Target, a UrcA family protein from Oceanicaulis: MTALKTLFAAAVVACVCSTASHAQTFNFEYDRWMLSSPEGRSAVLDRLANRVESYCKVHEARGLWEVRIARDCQVRTTGQVLERMNDPRVYALHQERVRLQQVTERT

Starting binder, a 71-residue minibinder: DFVERYEAAFENEEHQEEKVEEARAAGDDAALRAIIIELVQAYLDRKQAGADPATLDKLRDFIQRLQALLA

Here is the predicted structure of the unmutated complex.
């Protein structure tokens, strides 16, 4: 009885801890009223890009591996914020910026 | 510290109002859009710094008035 309760409690705690262990905290603050205009959407995305660069340590990367890790971090972190914003106008603006960046890199 | 904060806030607000008046007089919508973008950044900076709701409300109202000029 005691061993069975201990095993069950450990399993429940492990599940909760696993969920908590995977929580990632990149906090990005904005107000929804800002998204109602093109200027507000632009300002929010500019700020997001700067915050993600700092969070992903883009300017501290010192080799091809670190650059790749930082780039993957930027793509993932930006995508998570855009998904939480759930605003198709912001997403469309972001995709246009990515398209323009890819064109610049090819030329 | 207080003098530096006061001067930055005062100069920023007065400077932005002057830039808005110049852009309105010239009919320069691109300049107005750039000013609005800068003001949204300033709003978020002040909110992150813990500005009180009344200060943020005044800045929001100013930004929204400028957006109406572009309508």
């Amino acid at each position: 009885m005691t061993a069975l309760k201990t095993l069950f409690a450990a399993a429940v705690v492990a599940c909760v801890c696993s969920t908590a262990s995977h929580a990632q905290t990149f906090n990005f603050e904005y107000d929804r009223w800002m998204l109602s205009s093109p200027e507000g959407r632009s300002a929010v995305l500019d700020r997001l890009a700067n915050r993600v660069e700092s969070y992903c340590k883009v300017h501290e990367a010192r080799g091809l591996w670190e650059v790749r890790i930082a780039r993957d971090c930027q793509v993932r972190t930006t995508g998570q914020v855009l998904e939480r914003m759930n605003d198709p106008r912001v997403y469309a603006l972001h995709q246009e910026r990515v398209r323009l960046q890819q064109v610049t890199e090819r030329t | 510290d207080f003098v530096e904060r006061y001067e930055a806030a005062f100069e920023n607000e007065e400077h932005q109002e002057e830039k808005v008046e110049e852009a309105r007089a010239a009919g320069d919508d691109a300049a107005l859009r750039a000013i609005i973008i800068e003001l949204v950044q300033a709003y978020l900076d002040r909110k992150q710094a813990g500005a009180d709701p009344a200060t943020l409300d005044k800045l929001r109202d100013f930004i929204q008035r400028l957006q109406a000029l572009l309508a």

All structures and binding outcomes here were computed, and none was measured in an experiment.

## Mutant 1

In the I36→Y/Q41→L/Q48→M mutant, predicted recognition of the target was about unchanged. The binder sat differently, however. Its residue 36 left target E39 to hydrogen-bond with D31 and lie against W33 and M34. Binder positions 41 and 48 traded their hydrogen bonds for packing against target M34 and R51, respectively. The starting binder remained the current lead.

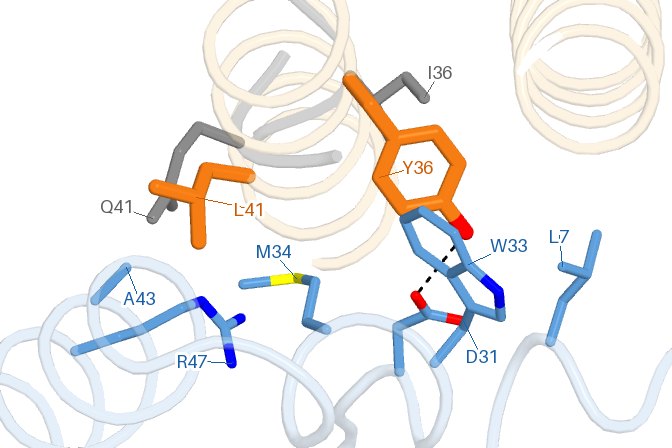
Q41→L/I36→Y near target D31, W33, M34 and R47, with the old binder laid onto the new pose (old side chains gray, new ones orange, target residues blue). The close-ups each come from a single predicted structure, whose polar contacts are dashed; the text counts only contacts that most of the models share.

## Mutant 2

Within the binder, I37→H/Q41→Y/R60→V decreased predicted affinity. H37 gained hydrogen bonds to target S42, D46 and the A43 backbone but left E39. Binder Y41 rested against target D46 and R47 without the glutamine's hydrogen bonds, while V60 still met target W33. No single swap could be blamed.

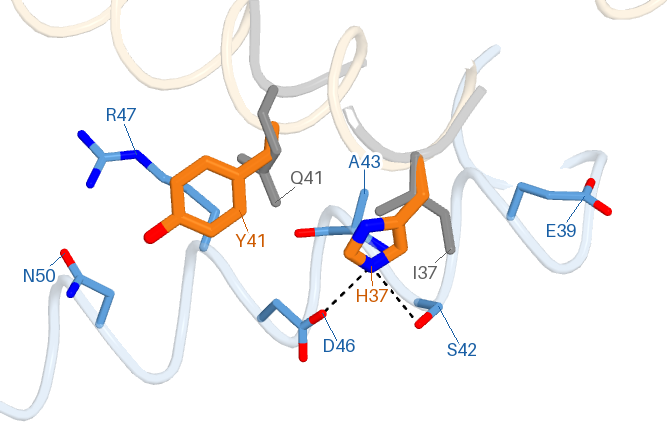
I37→H/Q41→Y beside target E39, S42, A43, D46 and R47.

## Mutant 3

Owing to Y43→V, the modelled complex strengthened. On binder helix 3, the tyrosine had hydrogen-bonded to target D31 and touched W33 and M34; valine kept only M34. Binder V40 now reached target G40, and Q41 switched its hydrogen bonding to target D46, so the smaller residue may have let the helix settle differently. This became the current lead.

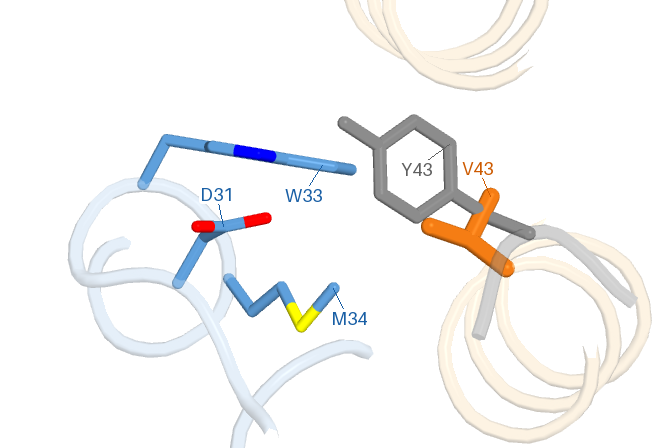
Y43→V beside target D31, W33 and M34.

## Mutant 4

With V43→H/K58→R/R65→Q, predicted recognition was poorer. H43 added target W33 to the M34 contact, but binder Q41 lost its hydrogen bond to target D46, and K47 came off target Y30. Positions 58 and 65, on binder helix 4, had no stable contact before or after. The cause stayed unclear.

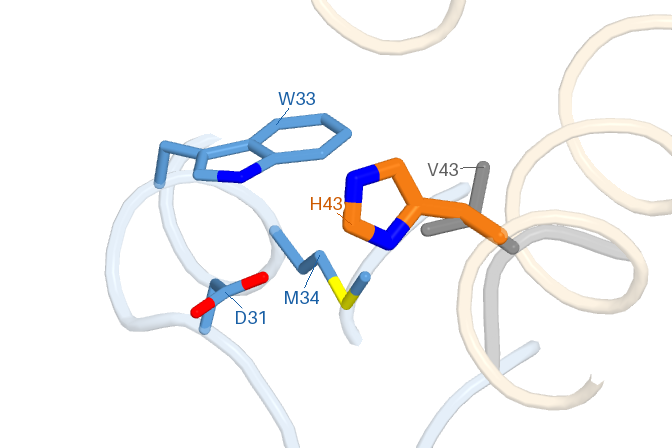
V43→H beside target D31, W33 and M34.

## Mutant 5

The R33→K/Q48→G/R60→L/Q67→L swaps sharply decreased predicted affinity, leaving no reliable bound arrangement. In the current lead, R33 formed a salt bridge with target E39, Q48 hydrogen-bonded to the target backbone at N27 and E29, and R60 and Q67 met target W33 and S37, respectively. Glycine removed a bonding side chain and may also have loosened helix 3.

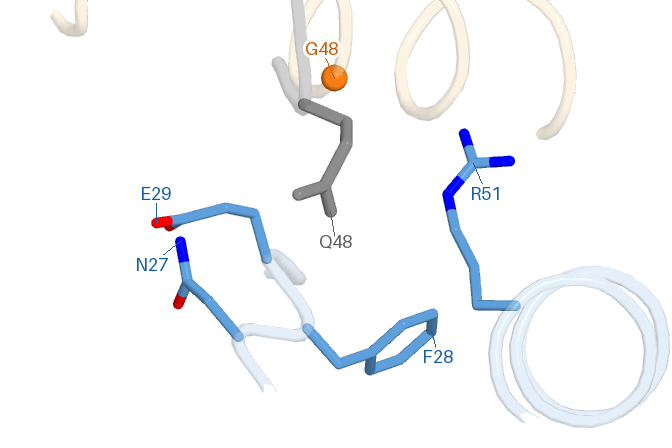
Q48→G, laid onto the earlier pose, near target N27, E29 and R51.

## Mutant 6

Owing to A26→L, the computed complex weakened. Neither side chain at this helix 2 position steadily touched the target. Binder Q41 lost contact with target D46 and R47, and Q48 with target R51, but the contacts did not reveal why.

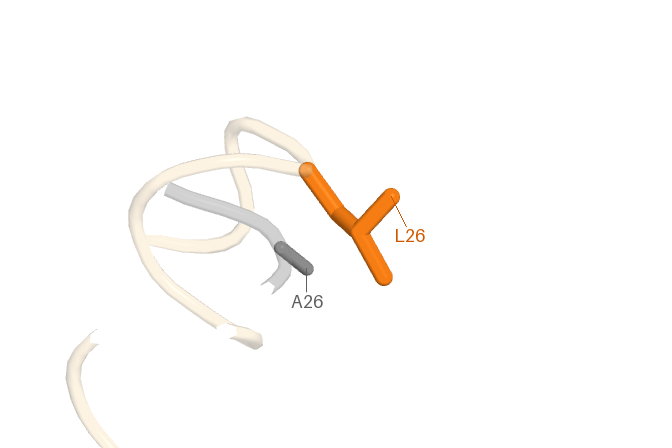
A26→L, with no target residue near enough to draw.

## Mutant 7

In the I37→R/V43→H/L44→M/Q48→E mutant, predicted recognition was better. E48 replaced the glutamine's backbone hydrogen bonds with salt bridges to target R47 and R51, a plausible charge match. Binder M44 kept the leucine's packing against target M34, V44 and R47, though not Y30. Binder R37 added target S42 to its E39 contact, and H43 reached target W33. All four helix 3 swaps entered the current lead, their contributions unresolved.

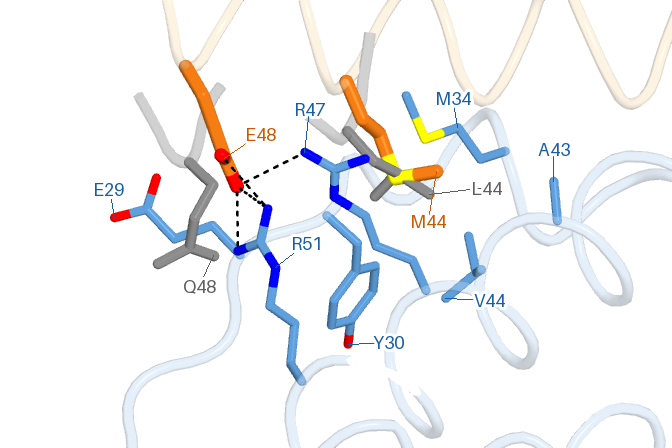
L44→M/Q48→E among target Y30, M34, V44, R47 and R51.

## Mutant 8

Within the binder, E7→L left predicted affinity essentially unaltered. This helix 1 position made no lasting target contact as either glutamate or leucine, consistent with the neutral result. The current lead stood.

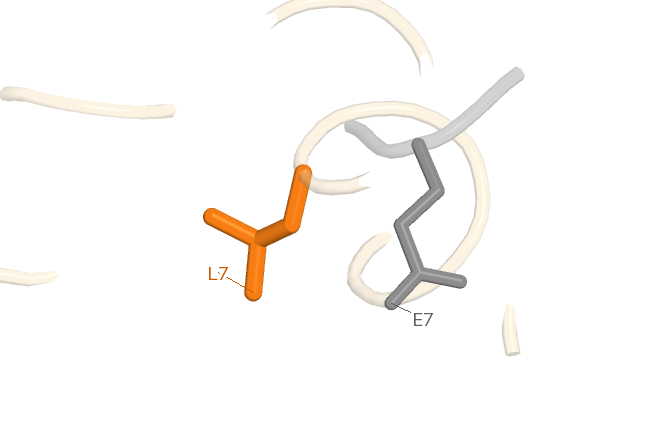
E7→L, with no target residue near enough to draw.

## Mutant 9

Owing to V40→E, the modelled complex weakened greatly, and the binder could not be placed reliably. The valine had nestled against target M34, G40 and A43. A carboxylate there would probably have had to shed water without gaining a compensating charge partner.

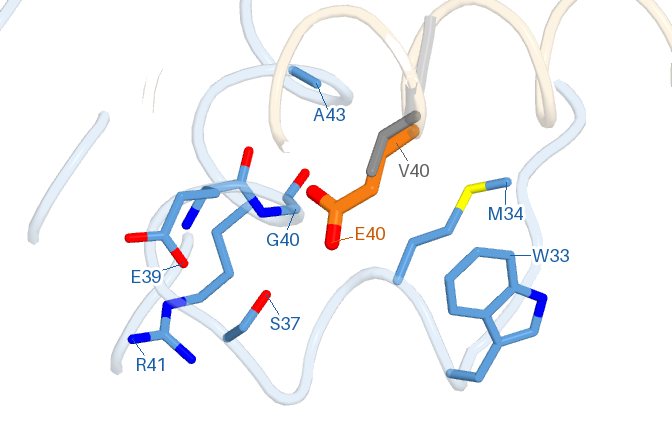
V40→E, laid onto the earlier pose, among target M34, E39, G40 and A43.

## Mutant 10

With A30→E/A31→L/V40→T, predicted recognition improved. T40 retained target M34 and A43 but let go of G40. Uncharged and branched like valine, threonine presumably fitted where glutamate had not. Binder positions 30 and 31, early in helix 3, formed no steady contacts, so the interface offered no clear reason for the gain. This became the current lead.

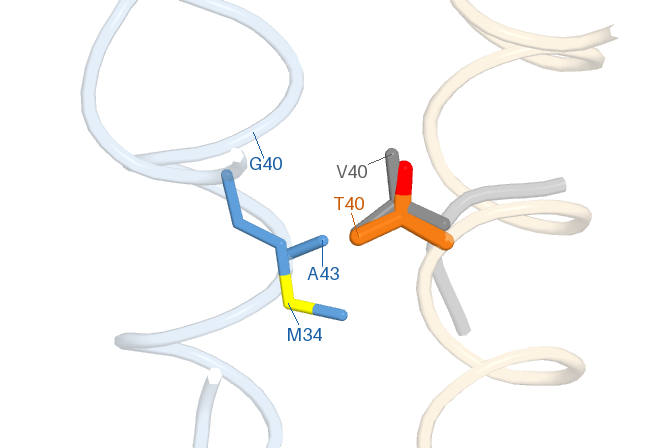
V40→T beside target M34, G40 and A43.

## Mutant 11

The E48→R/Q64→A/L70→I swaps lowered predicted affinity. Reversing the charge at binder position 48 removed the salt bridges to target R47 and R51 and set a positive group beside R51, the likeliest cost. Binder Q64 and L70 had only grazed target W33 and E39, respectively; A64 lost that touch, while I70 kept it.

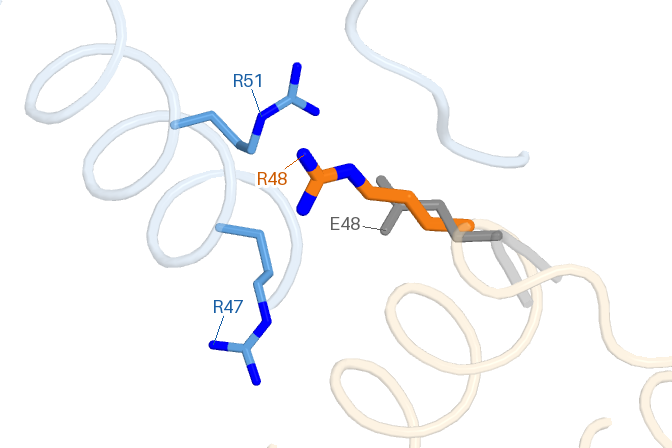
E48→R beside target R47 and R51.

## Mutant 12

With M44→E/K47→R/R60→L/Q67→I, the computed complex weakened severely, and no dependable pose emerged. E44 introduced charge where methionine had lain against target M34, V44 and R47, probably a poor fit for that partly nonpolar patch. The other swaps altered the binder's partners for target D31, W33 and S37 and may have contributed.

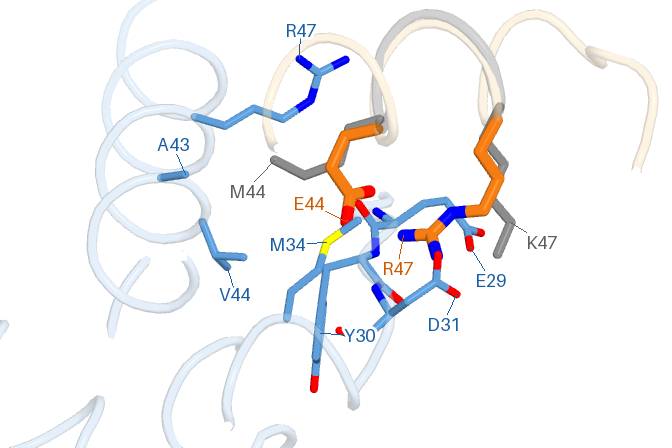
M44→E/K47→R, laid onto the earlier pose, near target D31, M34, V44 and R47.

## Mutant 13

In the I36→V/R37→Q/R60→Y mutant, predicted recognition was far poorer, with the binder's placement uncertain. Binder I36 and R37 had both leaned on target E39, and R60 on target W33. Less packing and positive charge near the acidic E39 could have mattered, as could the ring at binder position 60.

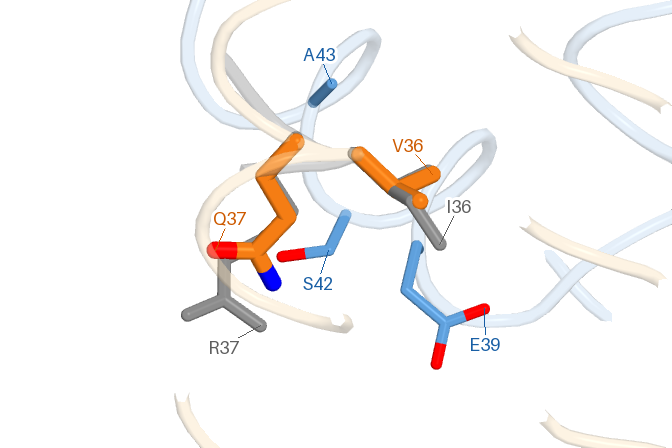
I36→V/R37→Q, laid onto the earlier pose, near target E39, S42 and A43.

## Mutant 14

Within the binder, R37→I/D45→Q/E48→D/R60→I greatly decreased expected affinity and gave no trustworthy complex. Q45 removed a charge that had paired with target R47, and D48 shortened the side chain that had bridged target R47 and R51. The binder arginines contacting target E39 and W33 were also gone, leaving several possible causes.

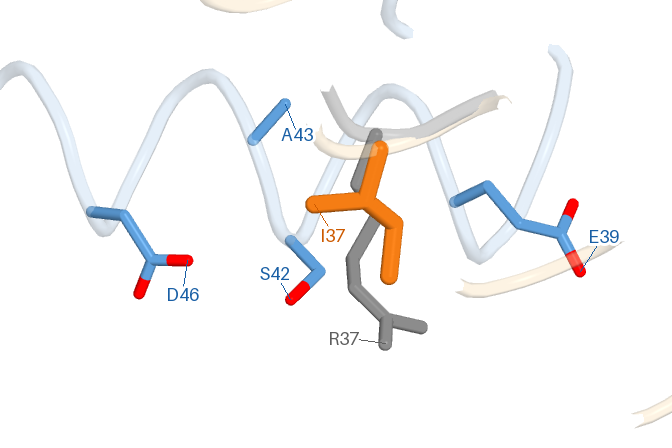
R37→I near target E39, S42, A43 and D46.

## Mutant 15

Owing to Q41→R/D45→N/I63→E/Q67→V, the modelled complex weakened. R41 only brushed target A43 and R47, to which glutamine had hydrogen-bonded, and N45 reduced a salt bridge with target R47 to a hydrogen bond. On helix 4, E63 put charge against target W33, while V67 met target S37 without the former hydrogen bond. A looser hold on target R47 was one plausible explanation.

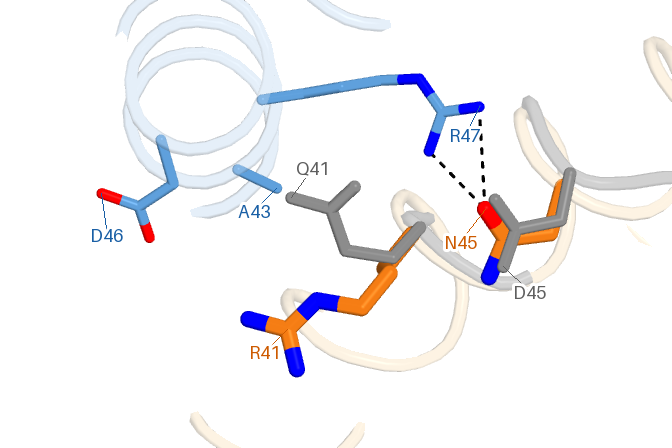
Q41→R/D45→N beside target A43, D46 and R47.

## Mutant 16

With E48→G/R60→N/I63→L/L70→E, predicted recognition was much poorer, and no convincing pose was found. Glycine could not maintain the salt bridges to target R47 and R51. Binder positions 60 and 63, both against target W33, changed together, and E70 may have been repelled by target E39.

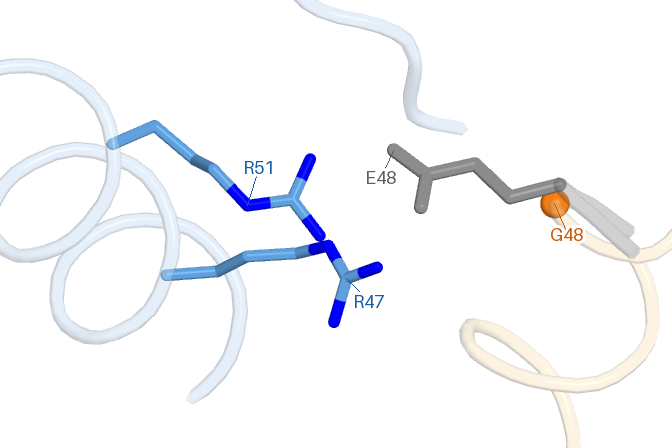
E48→G, laid onto the earlier pose, beside target R47 and R51.

## Mutant 17

The A25→Q/L32→I/K58→R/Q67→K swaps cut predicted affinity steeply, leaving the binding mode unresolved. Of the replaced residues, only Q67 had a steady contact, a hydrogen bond to target S37. A charged lysine may have suited that spot badly, though indirect effects of the other swaps remained possible.

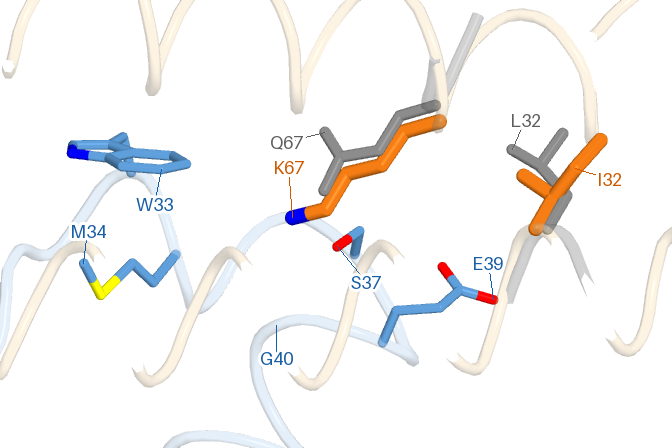
L32→I/Q67→K, laid onto the earlier pose, near target W33, S37 and E39.

## Mutant 18

Owing to I36→V/M44→V/E48→N, the computed complex weakened greatly and had no reliable geometry. Every side chain became shorter. V36 may have fallen short of target E39, and binder V44 of the patch around target M34, while neutral N48 could not form salt bridges with target R47 and R51.

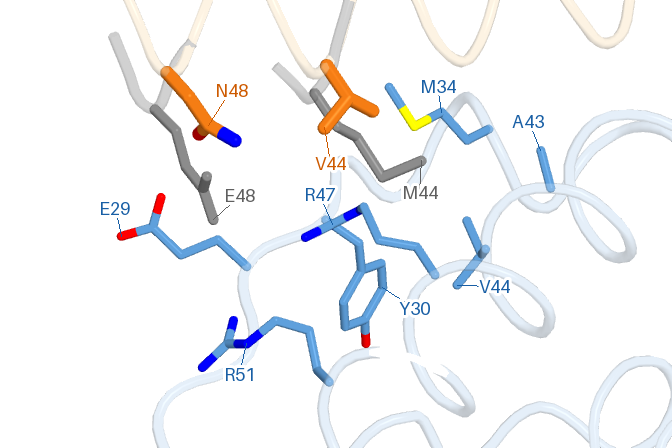
M44→V/E48→N near target M34, V44, R47 and R51.

## Mutant 19

In the E7→L/A26→L/Q67→L mutant, predicted recognition was better. L67 lay against target S37 in place of the glutamine's hydrogen bond, while binder L7 and L26 made no persistent contact. On earlier leads, E7→L alone had been neutral and A26→L unfavorable. That hinted at L67, but it was never tested alone and had also appeared in the much poorer mutant 5. All three swaps were carried forward.

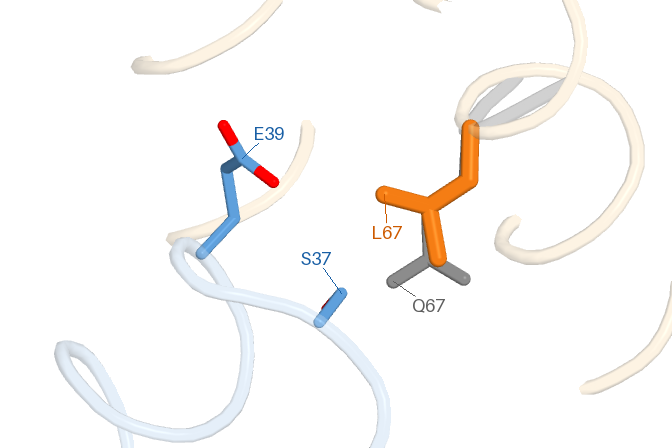
Q67→L beside target S37 and E39.

## Final design

Mutant 19 was the best overall, with predicted binding far better than at the start. It carried E7→L/A26→L/A30→E/A31→L/I37→R/V40→T/Y43→H/L44→M/Q48→E/Q67→L, and its interface was modelled with confidence.

Final binder: DFVERYLAAFENEEHQEEKVEEARALGDDELLRAIIRELTQAHMDRKEAGADPATLDKLRDFIQRLLALLA

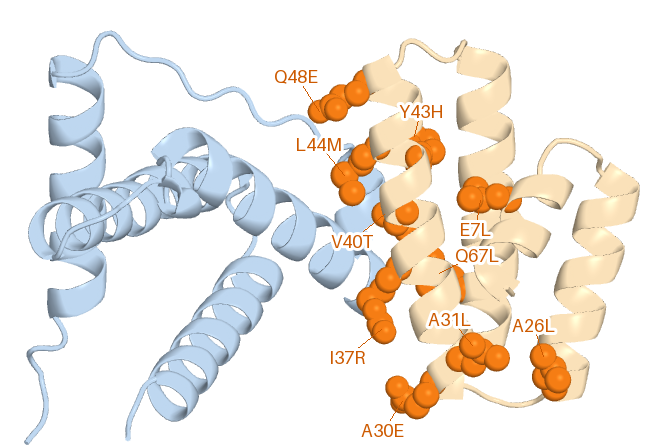
The final complex, with the target pale blue, the binder pale orange and side chains differing from the start as orange spheres.

The predictions favored an interface carried by binder helix 3, with an uncharged center. Position 40 suited a small branched residue, threonine or valine, against target M34 and A43. Position 44 suited methionine or leucine against target M34, V44 and R47. At binder position 43, valine beat tyrosine, and histidine succeeded in one combination.

Around that center, the favored designs matched the target's charges: binder R33 and R37, alongside I36, at target E39; binder K47 at target D31; and binder D45 and E48 at the basic patch of target R47 and R51. Binder Q41 added hydrogen bonds to target R47 and the A43 backbone. Helix 4 supplied R60 and I63 against target W33, and leucine or glutamine at position 67 against target S37.

The predictions argued most clearly against glutamate at binder position 40. On the weaker evidence of combined swaps, they also favored keeping R60 and the acids at 45 and 48, and avoiding a charged or short side chain at 44.